The target is a DUF6894 domain-containing protein from Microvirga, possibly just one domain of it: MPRLFFHVRFDHHSRSRDELGLDFPDVETACAEAVRAAKDLRDEFVAQGQNLRDYVIEVENVSGELVFRLPFSELFDA

The starting binder is a nanobody: EVQLQASGGGLVQAGGSLRLSCAASGSDFLIIIAAWYRQSPGKERELVAKSIDGTTNYADSVKGRFTISNDAAKNTVDLQMNSLKPEDTAVYYCNALLLVRDGSRFVVENVWGQGTQVTVSS

The site spans target strands (F6, V8, F10, S16), a loop (R17 to L22) and a helical stretch from E33 to Q48. The nanobody's CDR1 and CDR2 lie mainly against the strands, while CDR3 reaches along the helix to the loop. Numbering is sequential along each chain, not an antibody scheme.

All structures and binding changes here are computed, and none has been checked by experiment. Each step makes replacements in the nanobody, working from the best design so far, which I call the reference.

The first step is L30K/I32F/L97H/F106K. In the reference, L30 touches target S16 and R17, I32 touches V8, F10 and F45, L97 meets E44 and F45, and F106 rests on F6, L22 and E33. Benchmarked against the reference, the variant ranks far lower for predicted binding. It has no reliable pose. Putting charged or polar groups at three hydrophobic contacts is plausibly costly, but no single replacement can be blamed.

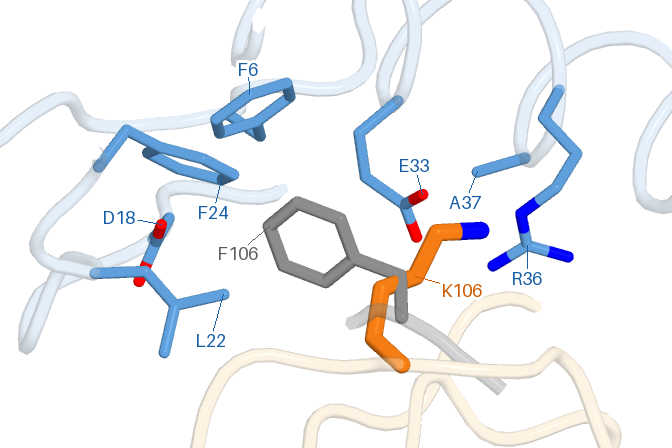
F106K overlaid on the earlier pose near target F6, L22 and E33, with the old side chain gray, the new one orange and target residues blue. In every panel, a dashed line is a polar contact in that particular model; the discussion ignores those that don't recur across predictions.

Next comes L30R/I52F/D53G/T55V. Besides L30, this affects CDR2, where I52 touches target F10 and Q50, D53 hydrogen-bonds to the R15 backbone, and T55 has no stable contact. The predicted interaction becomes much weaker, and the binding mode is uncertain. An arginine beside target R17 may be repelled, and glycine removes the D53 side chain altogether.

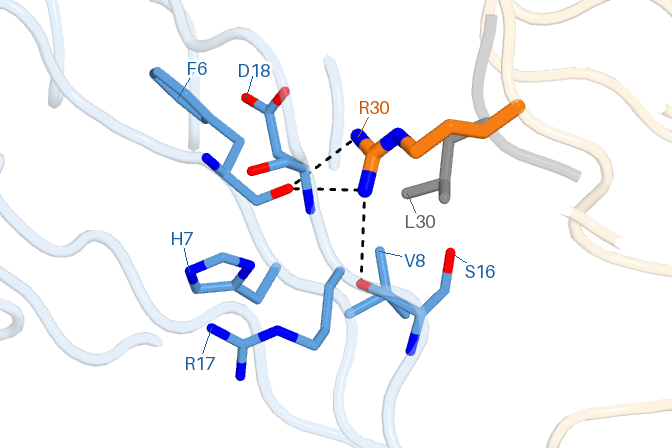
L30R with target S16, R17 and D18.

R105W changes a CDR3 arginine that lies against target E33 and close to the like-charged R36. In the model, it strongly disfavors binding. No dependable pose emerges, but I suspect that pairing with E33 matters more than repulsion from R36, or that the indole fits poorly.

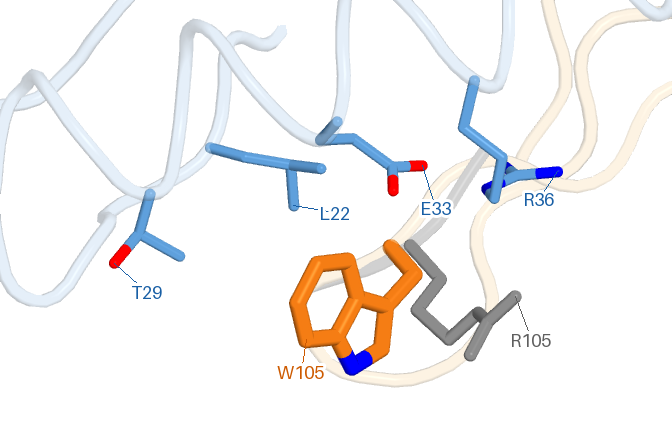
R105W with target E33 and R36.

D53Y on its own replaces the aspartate that touches target F10 and bonds to the R15 backbone. This variant ranks far below the reference in predicted binding and cannot be placed with confidence. A short polar residue probably suits this strand edge better than a large ring.

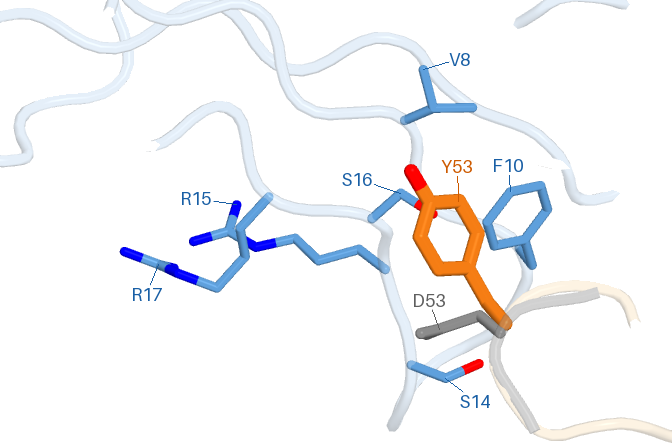
D53Y overlaid on the earlier pose beside target F10, R15 and S16.

L99Y alters a CDR3 leucine that only grazes target L41. Relative to the reference, the computed interaction is much weaker, with no trustworthy pose. So slight a contact does not explain the loss, though tyrosine might crowd the interface or reshape the loop.

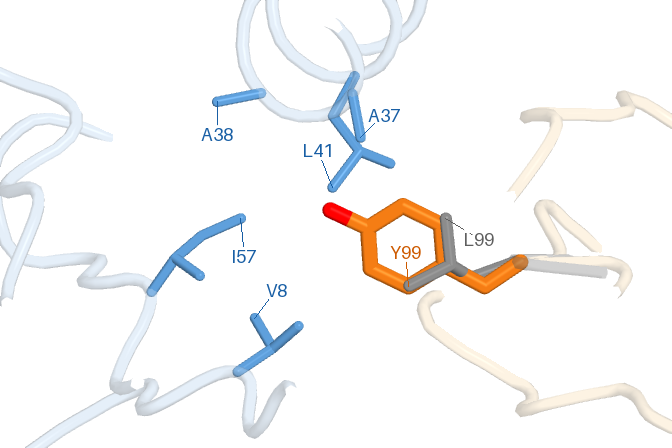
L99Y with target A37, A38 and L41.

In L30W/R101Y/G103Y/F106M, positions 30 and 106 start with the contacts described above. R101 forms a salt bridge with target D18 and touches L20 and L22, while G103 just brushes L22. The combination is predicted to favor binding and becomes the reference.

W30 keeps target S16 and R17 and adds F6, V8 and D18. Y101 trades the salt bridge for a hydrogen bond to D18 and lies along L20, G21 and L22. M106 gives up L22 for A34 and A37, retaining F6, E33 and the backbone hydrogen bonds to the helix. Y103 still hardly makes contact. Broader coverage of the strand and loop likely outweighs a few contacts lost elsewhere, although the credit belongs to the set.

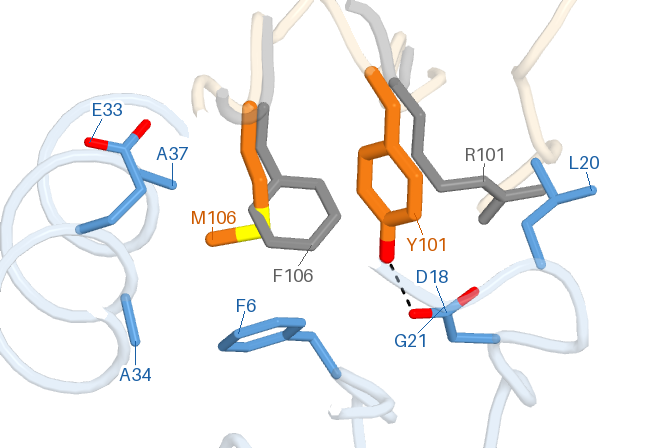
F106M and R101Y with target F6, D18, L20, E33 and A37.

S104L replaces a CDR3 serine that skims target L22, D23, F24 and E33. Against the new reference, it ranks higher for predicted binding and is carried forward. Leucine settles onto target F24 and P25, presumably burying a nonpolar patch that serine is too small to cover. CDR1 also adjusts, with its backbone hydrogen bond to target S16 passing from I31 to I32.

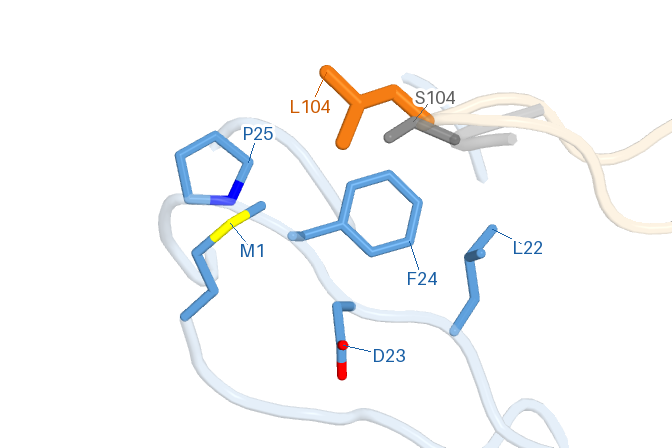
S104L with target L22, F24 and P25.

The next step is D28G/D53T/L104Q/V108R. D28 is now barely in reach of target L20, D53 touches R15 and S16, L104 covers F24 and P25, and V108 sits on A37, D40 and L41. The modelled interaction is much weaker than the reference's.

Yet the variant gains polar contacts: R108 forms salt bridges with target D40 and E44, and Q104 bonds to the D23 backbone. T53 touches F10 and R15, and G28 stays peripheral. Meanwhile, the nonpolar contacts of positions 104 and 108 disappear, and W30 loses S16, R17 and its hydrogen bond to D18. Surface salt bridges compete with water and probably cannot repay those losses.

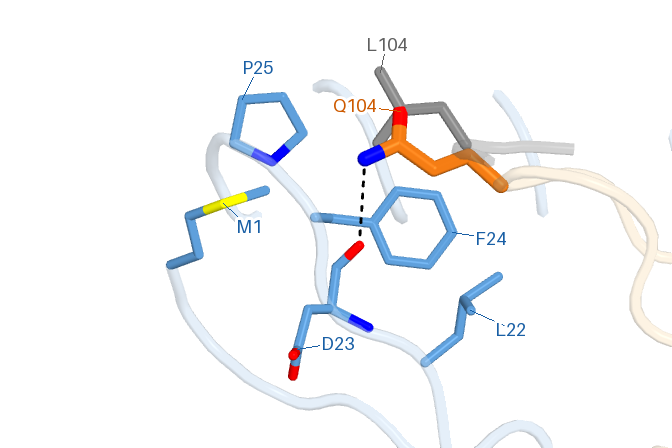
L104Q with target D23, F24 and P25.

D28I/W30A/Y101R/M106F changes the marginal D28, the tryptophan spanning target F6 to D18, the tyrosine along D18 to L22, and the methionine on F6, E33 and A37. The calculation says this strongly disfavors binding, and it gives no credible pose. Positions 101 and 106 merely return to their starting residues, so shrinking W30 to alanine is a natural suspect, though it is not tested alone.

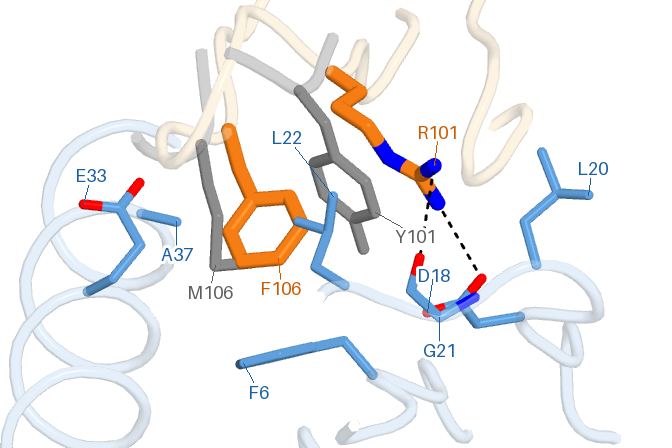
M106F and Y101R with target F6, D18, L22 and E33.

D28V/W30M/L97K/N110H also changes D28 and W30, along with L97, now on target L41, E44 and F45, and N110, which hydrogen-bonds to E44. It ranks far below the reference for predicted binding, and its placement is unresolved. Methionine cannot reproduce the indole's broad face or hydrogen bond, and lysine brings charge up against target L41 and F45. Either could contribute.

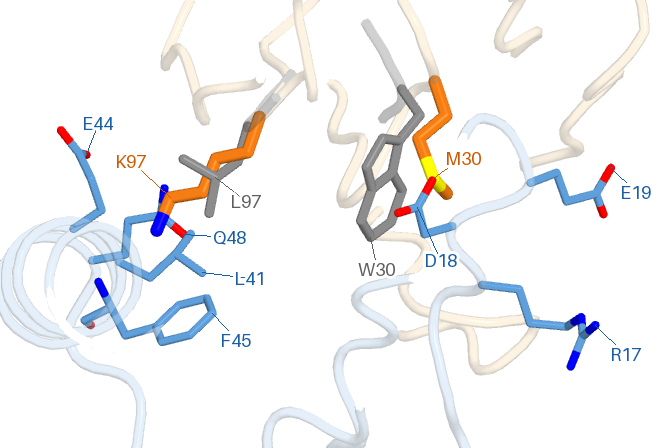
W30M and L97K overlaid on the earlier pose near target R17, D18, L41 and F45.

L97I keeps the same size at the contact with target L41, E44 and F45 but moves the side chain's branch point. The predicted interaction is weaker. Isoleucine touches E44 and Q48 and loses both L41 and F45, which suggests that shape matters here as well as hydrophobicity.

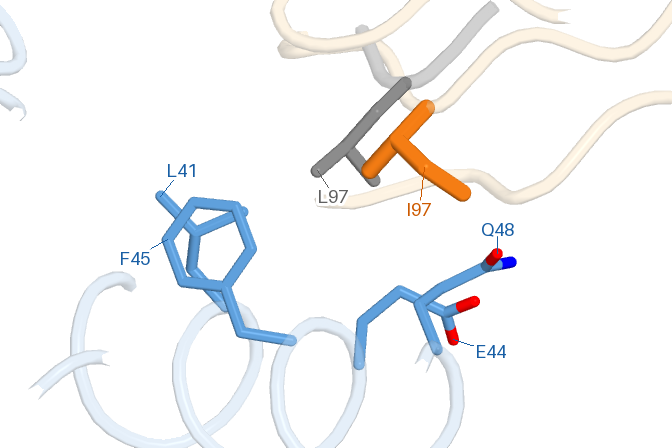
L97I with target L41, E44, F45 and Q48.

F29P replaces a CDR1 phenylalanine that makes only glancing contact with target L20. This is predicted to disfavor binding strongly. Proline has no lasting contact, and its neighbors shift: W30 gains target H7, V8 and a hydrogen bond to S16 but loses its bond to D18, while I32 loses V8 and its backbone bond to S16. The likely cause is a change in the shape of CDR1.

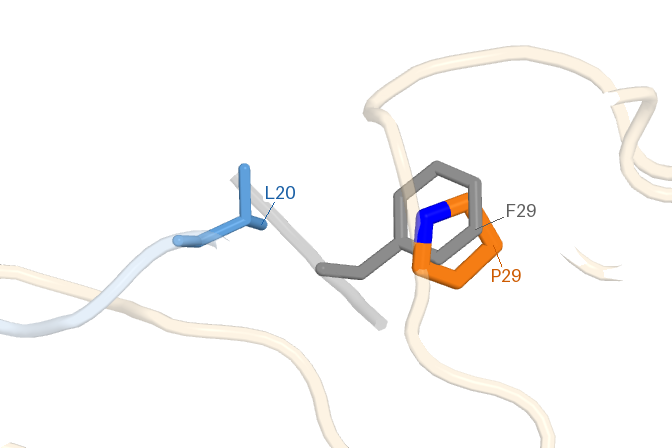
F29P with target L20.

T55P changes a CDR2 threonine that, in the current reference, hydrogen-bonds to target S14. The variant ranks higher for computed binding and becomes the reference. P55 has no persistent contact with the target, so the contacts do not account for the gain. Proline may stiffen the CDR2 turn in a useful shape.

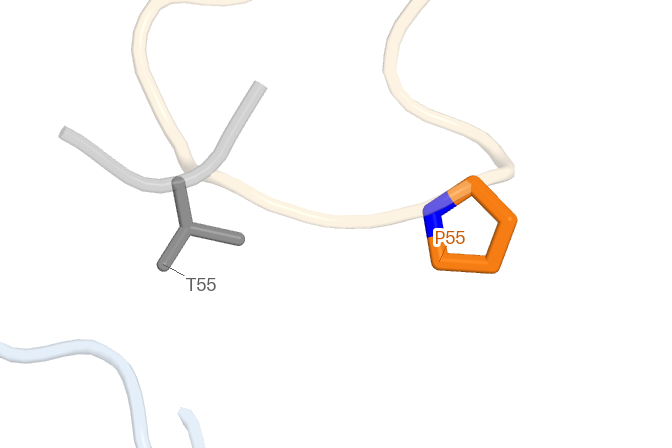
T55P with the earlier binder overlaid on the new pose, and no target residue near enough to draw.

L97F/Y101F/L104K/V108I changes CDR3 contacts with target L41, E44 and F45 (L97), D18 to L22 (Y101), F24 and P25 (L104), and D40 and L41 (V108). The interaction is predicted to be much weaker, and no convincing pose is found. Phenylalanine at 101 lacks the hydroxyl to bond with D18, and lysine at 104 puts charge near a nonpolar patch, but these effects cannot be separated.

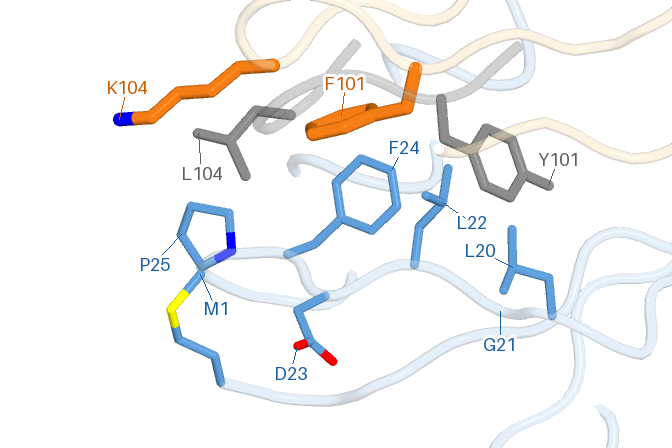
Y101F and L104K with target L20, L22, F24 and P25.

L104M replaces the leucine on target F24 and P25. Its influence on predicted binding is about neutral, so the reference keeps leucine. Methionine covers the same residues, suggesting that this patch accepts more than one medium-sized hydrophobic shape.

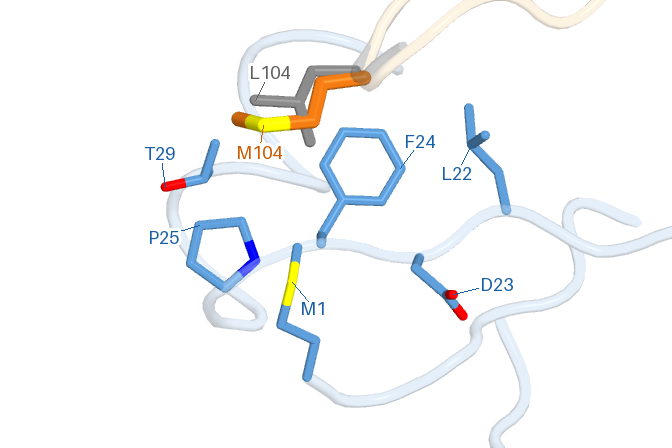
L104M with target F24 and P25.

L97F by itself puts a ring where leucine touches target L41, E44 and F45. Benchmarked against the reference, it ranks lower for predicted binding. Phenylalanine keeps E44 and F45 and adds Q48 but, like isoleucine, loses L41. Reaching L41 may be what sets leucine apart.

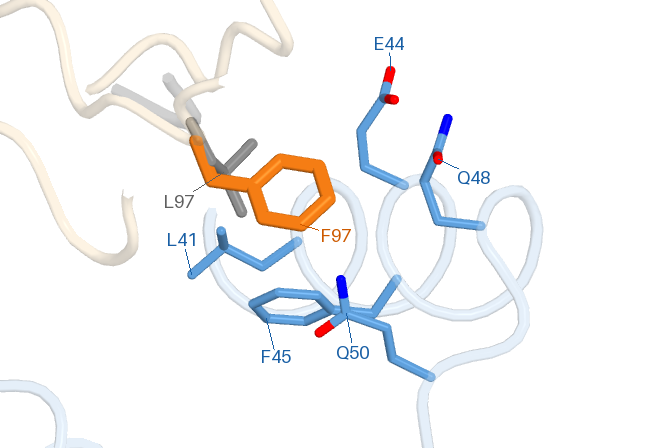
L97F with target L41, E44, F45 and Q48.

The best design overall carries L30W/T55P/R101Y/G103Y/S104L/F106M. It ranks far above the start for predicted binding and has a confidently modelled interface: EVQLQASGGGLVQAGGSLRLSCAASGSDFWIIIAAWYRQSPGKERELVAKSIDGPTNYADSVKGRFTISNDAAKNTVDLQMNSLKPEDTAVYYCNALLLVYDYLRMVVENVWGQGTQVTVSS

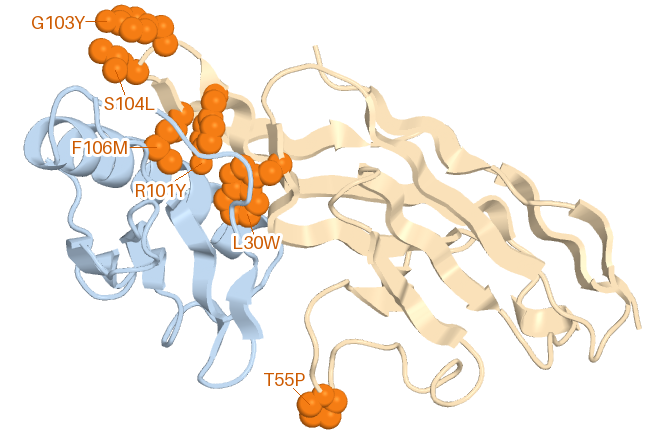
The whole final complex, with the target pale blue, the binder pale orange and side chains that differ from the start as orange spheres.

For this target, the predictions favor broad hydrophobic coverage with a few well-placed polar bonds. Over the strands and loop, that means large aromatics able to hydrogen-bond to target D18, as W30 and Y101 do, although their benefit is seen only together with M106 and Y103. The binder's I32, I33 and I52 cover target V8, F10, L41 and F45. Position 104 needs a medium hydrophobic side chain, leucine or methionine, for target F24 and P25.

Along the helix, the models prefer leucine at 97 against target L41 and F45, and arginine at 105, which ends up salt-bridged to E33. The best design also has M106 between target F6 and A37, V108 on D40 and L41, and N110 bonded to E44.

The predictions argue against bulky aromatics at 53, 97, 99 and 105, isoleucine at 97 and, less directly, trading nonpolar contacts for charged ones. Proline depends on its location: it is favored at 55 in CDR2 and disfavored at 29, beside the CDR1 residues that hold the target's strands.